Variants of a minibinder against a Bacteroidota single-stranded DNA-binding protein

The binder covers an exposed strand edge on a single-stranded DNA-binding protein from Bacteroidota, along with the neighboring sheet face, a helix and part of the C-terminal tail.

Target sequence: MSLNRVMLIGNVGKDPEIRYIDSGVPTATFNLATTTRAYRLQNGTEVPQRTEWHRIYLWRKLAEVTERYVHKGDKVYVEGELRTRTYTDRKGVTHTVTEVWANMLELMSPRKDMITESEKTNETPNDNVFGQDGDKNEPFPF

Starting binder, 79 residues: QLSEGELEEEERNLRRAVRRYIRIIRRIRPYIEEELEEIGDEEEWNRPHVVFLMDEDGNVYEFHYYVKTDRIFYRKLPQ

Folding the sequences together gives this model.
Amino acid sequence: MSLNRVMLIGNVGKDPEIRYIDSGVPTATFNLATTTRAYRLQNGTEVPQRTEWHRIYLWRKLAEVTERYVHKGDKVYVEGELRTRTYTDRKGVTHTVTEVWANMLELMSPRKDMITESEKTNETPNDNVFGQDGDKNEPFPF
Amino acid sequence: QLSEGELEEEERNLRRAVRRYIRIIRRIRPYIEEELEEIGDEEEWNRPHVVFLMDEDGNVYEFHYYVKTDRIFYRKLPQ
Repeated sequence: MSLNRVMLIGNVGKDPEIRYIDSGVPTATFNLATTTRAYRLQNGTEVPQRTEWHRIYLWRKLAEVTERYVHKGDKVYVEGELRTRTYTDRKGVTHTVTEVWANMLELMSPRKDMITESEKTNETPNDNVFGQDGDKNEPFPF
Repeated sequence: QLSEGELEEEERNLRRAVRRYIRIIRRIRPYIEEELEEIGDEEEWNRPHVVFLMDEDGNVYEFHYYVKTDRIFYRKLPQ
């Protein structure tokens, strides 16, 4: 058994690019910046702040969600697995791309329109959802 | 219309998604709270934190988490 899991919190570099593969399956890609803080080693050496860019890939319904809700500058949490693929360009040059294939996305930036839509579709104050941190092993009522 | 077996499978899928979400929210809750403290806007503590989770079958679940009440609301997005 293997483990391949990536968890990132960062800022979106620019609006997601939406593409369609095969018979209309949507995909979304965007770059996510994570920034480490500068710090000083015990020997006095300064380590500067560093930004790492991660290529995020989403598909199917999650790509539609991404198109609708994710924008340049947004802070998001992404979870998925690493996948590395190659492609050959028109000049015959092989390129290697490493992507995070996401299956979870959290919108951490404030968004008022999200709250409104959520409340219209299936909002119920029924406390059959967790109550206490959700550690019960009972299904939600919906 | 779903058959009885399909309803049971859908309920199992939902339970799996909910358990996965609980593990995730427990892991990231400190980061959510840190972000809310950094923003410094009391109204932001009242908004739901929205998570979209896709399972192996491509079903997407939308979770809304309210930090102050520790309550979660859920829906499955239509295909």

The binder's first strand pairs with target residues N103 to L107, while its first helix lies across target I9, Y77 and M104. All structures and binding effects described here are computed, and none is measured. Each mutant is made from, and ranked against, the best design so far, called the baseline. Changes always refer to binder residues.

Problem. In the binder's first helix, R26 has no steady partner and Y31 rests on target I9, while R71 in its third strand forms a salt bridge with target D127. Would R26Y, Y31W and R71N likely compromise its hold?

Solution. Unlikely; the predicted hold stays about the same, and the baseline stands. Y26 meets target F142, W31 stays on I9, and N71 loses the bridge as the binder shifts. Gains and losses may cancel.

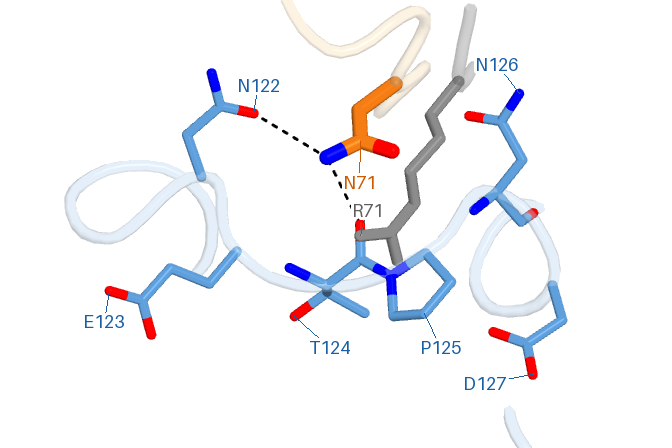
R71N, with the old side chain in gray, the new one in orange and target residues N122 to D127 in blue. Each close-up shows one of several predicted models, with close polar atoms joined by dashes; the text follows the consensus of the predictions, so the two can differ.

Problem. In the first helix, R19 has no lasting contact and R20 hydrogen-bonds to target N103. First-strand V50 pairs its backbone with target L107 and touches M114. Do R19N, R20K and V50T make the binder stickier?

Solution. No, it is predicted to be about equally sticky. In a shifted pose, K20 sits near the like charge of target R5, and T50 loses M114. The backbone pairing survives, which may explain the tolerance.

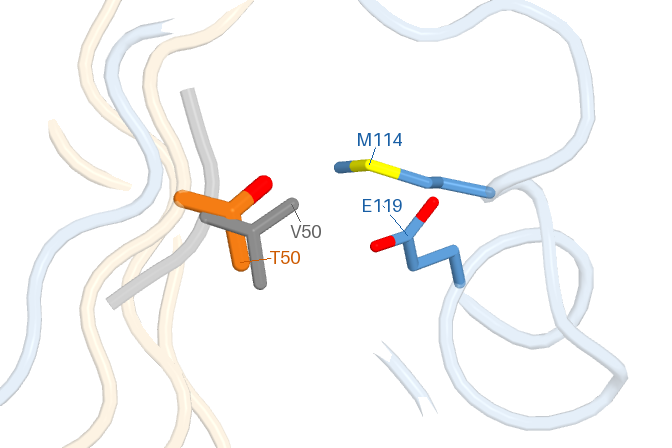
V50T with target M114 and E119.

Problem. First-strand M54 nestles against target W59, R60 and L62 and pairs its backbone with N103. Say we engineer M54R into the binder. Gain, loss, or no real change in binding?

Solution. A predicted loss. The mutant cannot be placed reliably on the target, so its contacts are unknown. Arginine probably suits this partly nonpolar site poorly, especially beside the positive target R60.

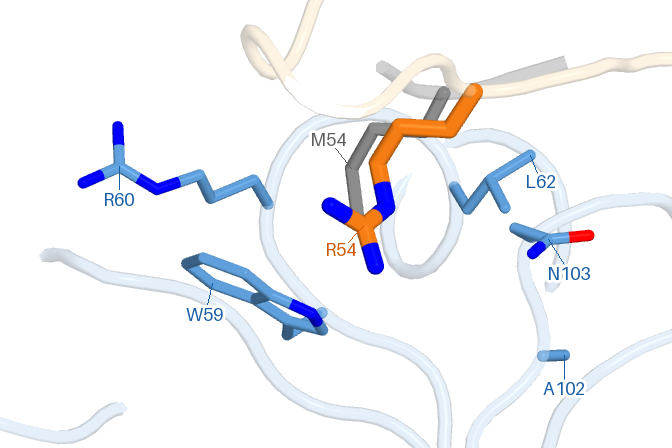
M54R with target W59, R60, L62 and N103.

Problem. First-helix I22 touches target F130, second-strand H64 has no steady partner, and third-strand F73 lies on target T124 and P125. For the mutant with I22R, H64R and F73Y, indicate the direction of any change in binding.

Solution. No directional change is predicted. The binder shifts and R64 hydrogen-bonds to target S118, but R22 only grazes target D133 and K136, and Y73 keeps no steady contact. The new bond may just offset the lost packing.

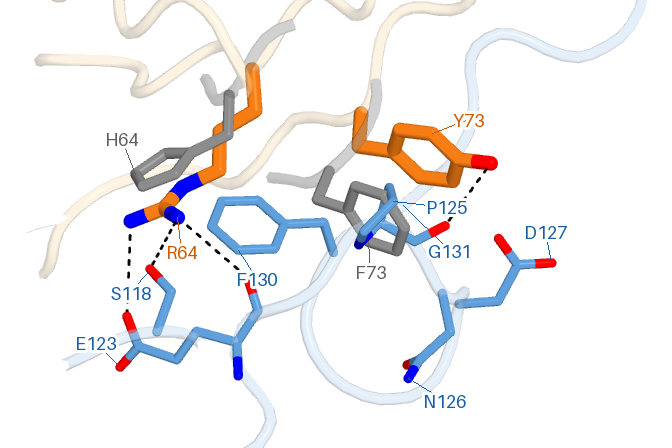
F73Y and H64R with target S118, E123, P125 and F130.

Problem. First-strand F52 sits among target V65, Y69, L107 and M114 and pairs its backbone with L105. The binder's loop residue E56 and third-strand Y74 merely brush target R60 and F140, respectively. Would F52I, E56K and Y74H strengthen the grip?

Solution. No, they weaken the predicted grip, and no dependable pose emerges. Losing the large ring from a hydrophobic patch is a plausible cause, though K56 might also repel target R60. This mutant cannot separate the effects.

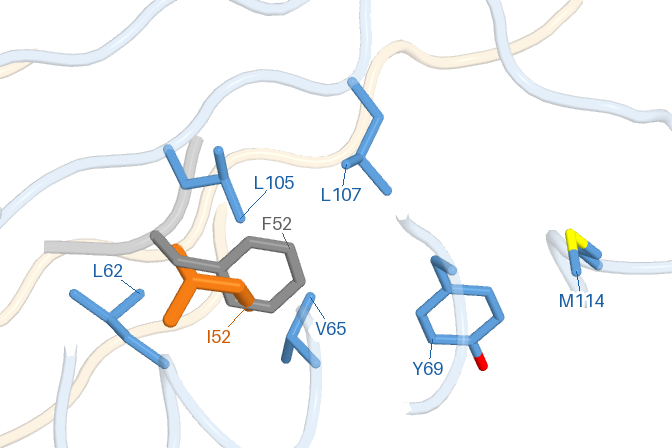
F52I with target V65, Y69, L105, L107 and M114.

Problem. R47, in the loop before the binder's first strand, hydrogen-bonds to the backbone of target M108 and touches P110 and I115. Third-strand D70 has no steady partner. If R47Y and D70E are made, does binding suffer?

Solution. No, predicted binding improves greatly, and this mutant becomes the baseline. Y47 lies against target P110 and K112, while E70 pairs its backbone with target V129 and touches F130. The binder resettles, bringing its I28 onto target E106, its L36 onto P110 and its P48 into backbone pairing with R111, though some earlier packing on target W59 and F130 goes. A neutral ring may suit this basic target loop better than arginine does, but neither change is tested alone.

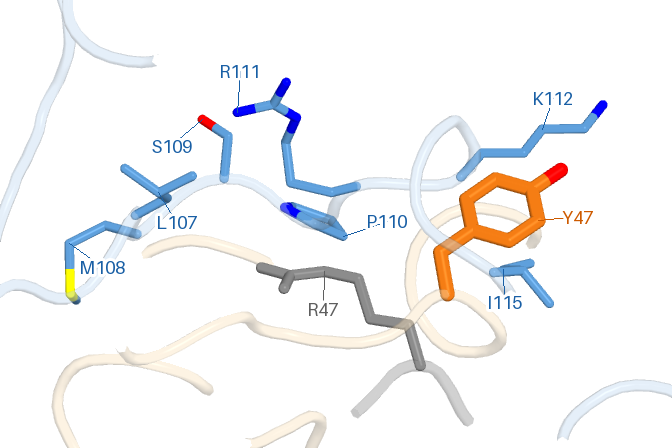
R47Y with target M108, P110, R111, K112 and I115.

Problem. The binder's F73 now leans on target E119. Would F73Y likely compromise the hold?

Solution. Unlikely; the modelled hold stays about the same, and the change is not kept. Y73 retains target E119, reaches P125 and hydrogen-bonds to the backbone of E123. That bond may do little more than replace one to water.

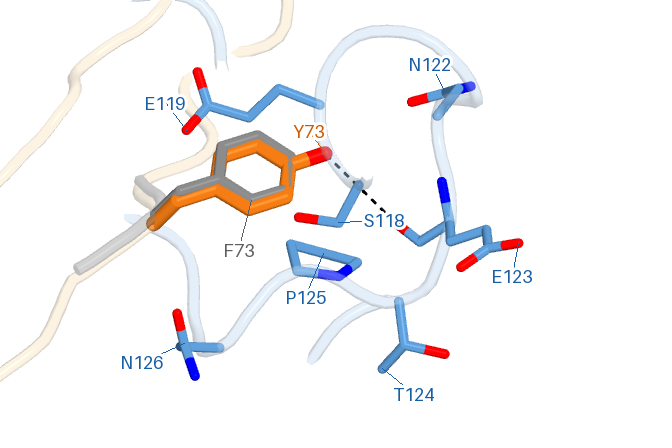
F73Y with target E119, E123 and P125.

Problem. In this baseline, M54 touches target R60 and L62 and still pairs with N103. Does M54T make the binder stickier?

Solution. No, it is predicted to be less sticky. T54 keeps target L62 and the pairing, and adds a hydrogen bond to the backbone of N103, but loses R60. Short, polar threonine probably fills the site less well than methionine.

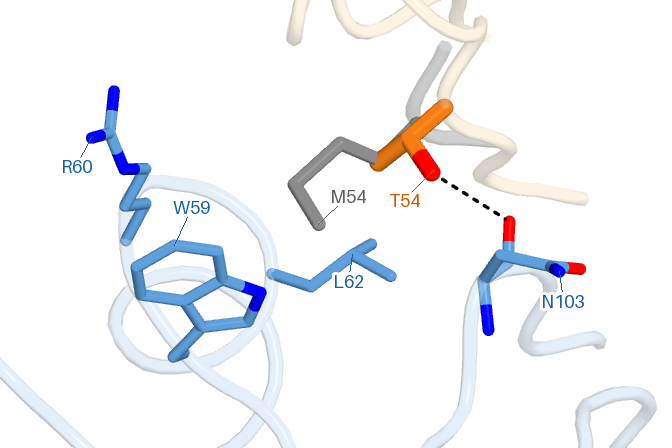
M54T with target W59, R60, L62 and N103.

Problem. The binder's R71 now only skims target N122, N126 and D127. Say we introduce R71K. Gain, loss, or no real change?

Solution. No real change is predicted. K71 just reaches target N122, and exchanging positive side chains at so loose a contact probably matters little.

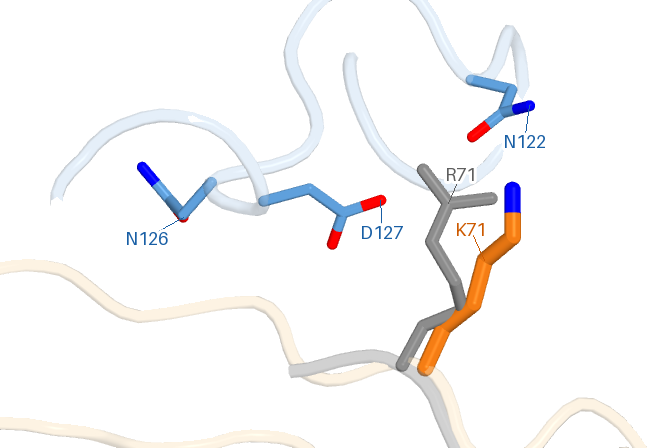
R71K with target N122, N126 and D127.

Problem. First-helix I28 rests on target Y77 and E106. The binder's H64 touches target M114 and hydrogen-bonds to E119, while its R71 remains loosely engaged. For the mutant with I28L, H64K and R71T, which way does binding move?

Solution. Computed binding moves neither way. The pose shifts, L28 keeps only target Y77, and T71 makes glancing contacts. K64 forms a salt bridge with target E119 and hydrogen-bonds to T116 and the backbone of M114. These polar gains may balance the reduced packing on the target's sheet.

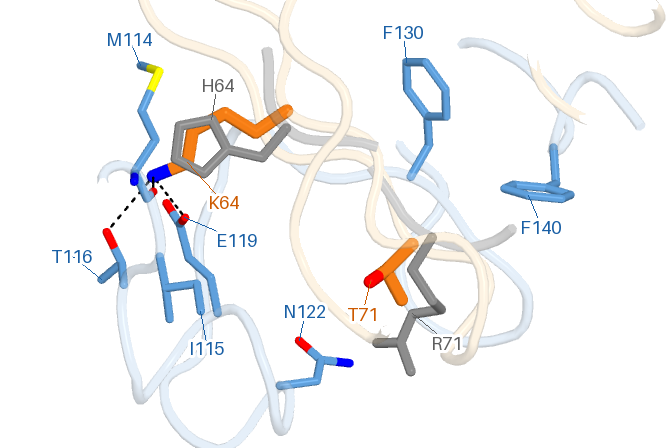
H64K and R71T with target M114, T116, E119 and N122.

Problem. First-helix L14 makes no lasting contact with the target. Would L14T strengthen the grip?

Solution. No, predicted binding stays roughly where it is. T14 also finds no steady partner, as expected of a position outside the interface in this pose.

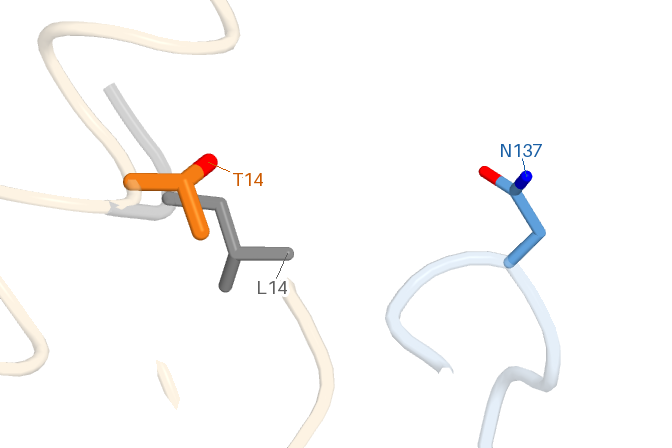
L14T with target N137.

Problem. The binder's I22 grazes target V129, its E70 pairs with V129 and touches F130, and its F73 leans on target E119. If I22R, E70D and F73Y are made, does binding suffer?

Solution. No, predicted binding improves, and this mutant becomes the baseline. R22 hydrogen-bonds to the backbone of target F130 and G131, D70 bonds to target Q132, and Y73 touches target E119 and V129. The binder shifts, setting its L14 and V18 on target F130 and its Y21 on M104. F73Y alone makes little difference, as do I22R and F73Y alongside H64R in the starting design, so the benefit probably depends on the combination and its background.

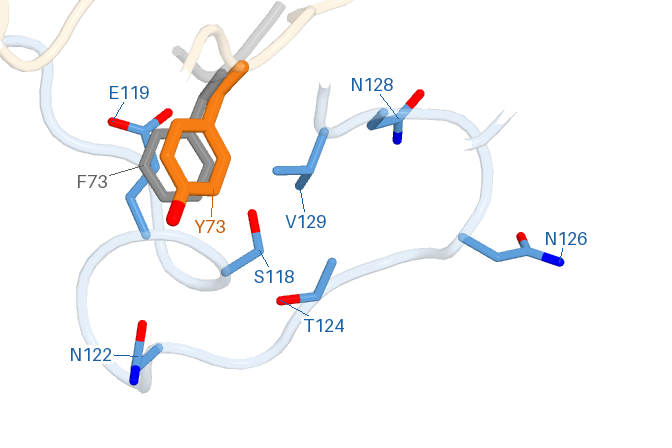
F73Y with target E119, N122 and V129.

Problem. First-strand V51 lies against target M104 and E106. Would V51G likely compromise the hold?

Solution. Unlikely; the hold is predicted to tighten, and this mutant becomes the baseline. The backbone of G51 hydrogen-bonds to target E106. Contacts along the tail rearrange, with binder Y74 gaining target P139 and bonds to target F130 disappearing. Removing the side chain may let the strand settle more comfortably, even though glycine usually destabilizes strands.

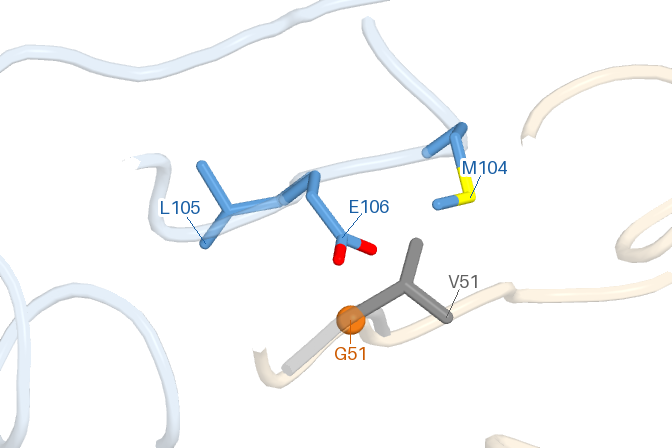
V51G with target M104, L105 and E106.

Problem. Third-strand I72 pairs its backbone with target K136 and E138 and touches N137. Does I72S make the binder stickier?

Solution. No, it is modelled as about equally sticky, and I72 stays. S72 loses that pairing and only brushes target P125, N126 and D127. The tail may have several comparably favorable arrangements.

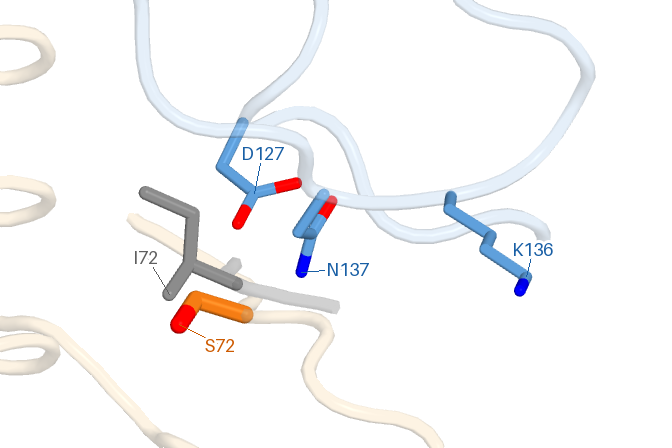
I72S with target D127, K136 and N137.

Problem. Second-helix E44 and first-strand H49 both touch target P110, and H49 also hydrogen-bonds to the backbone of target M108. Second-strand G58 hardly reaches target R60. Say we introduce E44A, H49T and G58L. Gain, loss, or no real change?

Solution. No real change is predicted. A44 nearly loses target P110, T49 bonds to target E106 and touches M108, and L58 rests on target R60. The new contacts seem to compensate for the old.

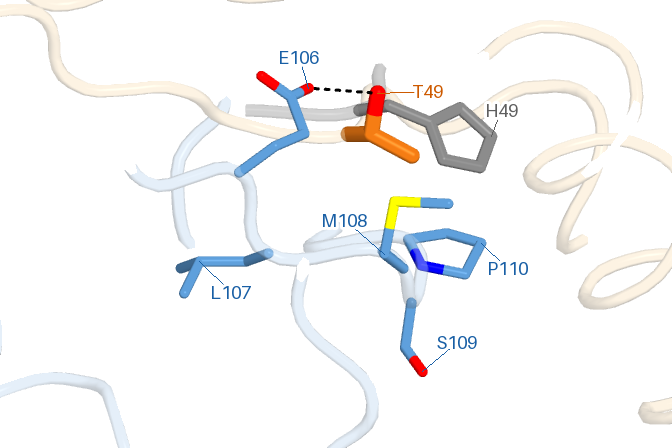
H49T with target E106, M108 and P110.

Problem. The baseline retains H49, with its contacts to target M108 and P110. For the H49M mutant, indicate the direction of any change in binding.

Solution. The prediction shows no directional change. M49 stretches along target M108, S109 and P110, while the hydrogen bond to M108 goes, as does one from binder E35 to target S109. Added packing may make up for them.

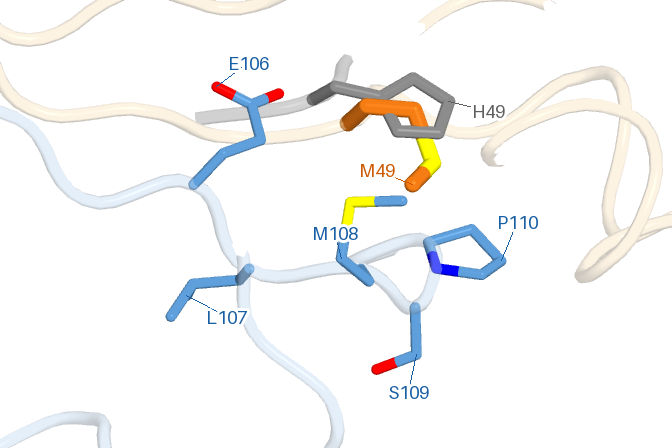
H49M with target M108, S109 and P110.

Problem. Third-strand Y74 lies along target N137 to P139 and pairs its backbone with E138 and F140. Its neighbor R75 touches target F140 and F142. Would Y74Q and R75Q strengthen the grip?

Solution. No, the computed grip stays much as it is. Q74 meets target F130 instead, and Q75 touches target T116 and hydrogen-bonds to E119. The tail again appears able to trade one set of contacts for another.

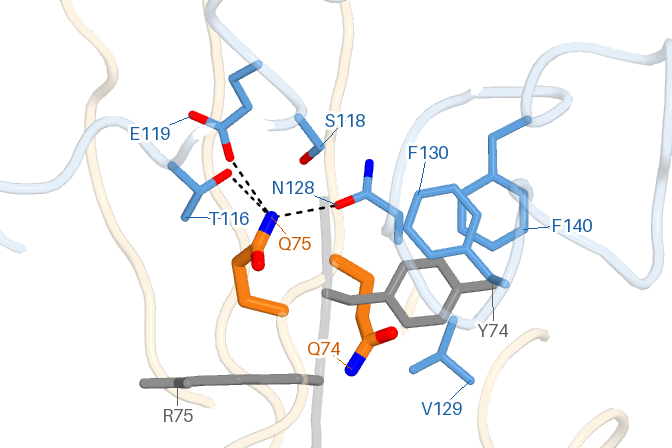
Y74Q and R75Q with target T116, E119, F130 and F140.

Problem. Second-strand H64 sits against target M114, E119 and F140 and hydrogen-bonds to E119. If H64D is made, does binding suffer?

Solution. No, it is predicted to hold steady. The pose shifts, giving salt bridges from D64 to target K120 and from binder E44 to target K112, while binder P48 loses packing. With both charges available nearby, the target seems to accommodate either charge at this position.

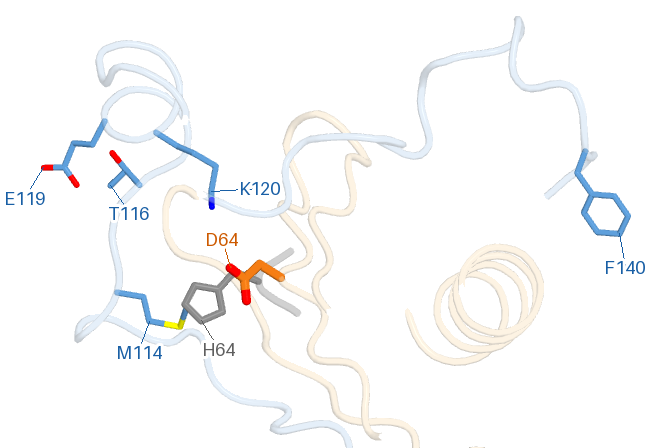
H64D with target M114, E119, K120 and F140.

The best design overall is the baseline established by V51G. It differs from the start by I22R, R47Y, V51G and F73Y, has a confidently modelled interface, and is predicted to bind far better.

Final binder: QLSEGELEEEERNLRRAVRRYRRIIRRIRPYIEEELEEIGDEEEWNYPHVGFLMDEDGNVYEFHYYVKTDRIYYRKLPQ

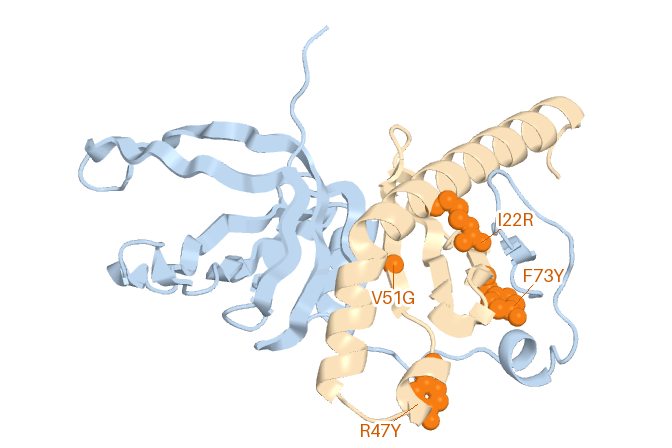
The whole final complex, with the target in pale blue, the binder in pale orange and side chains that differ from the start as orange spheres.

The predictions favor a binder whose first strand pairs through positions 50, 52 and 54 with target L107, L105 and N103. Position 54 does best with long, nonpolar methionine against target L62. An aromatic ring at 52, against target V65 and Y69, also looks worth keeping, though its replacement is tested only alongside other changes. At 51, glycine is favored over valine. The binder's first helix covers the adjoining sheet, with nonpolar I24 and I28 on target Y77 and a salt bridge from R27 to target E79.

Around this core, the favored combination includes tyrosine at 47 beside the target's basic loop, and arginine at 22 and tyrosine at 73 facing its tail, although none earns credit alone. Binder positions 49, 64 and 71 to 75 tolerate the replacements tried, and new contacts with the tail often bring no predicted benefit. What the predictions argue against is disturbing the nonpolar packing at 52 and 54, most clearly by placing a positive or a short polar side chain at 54.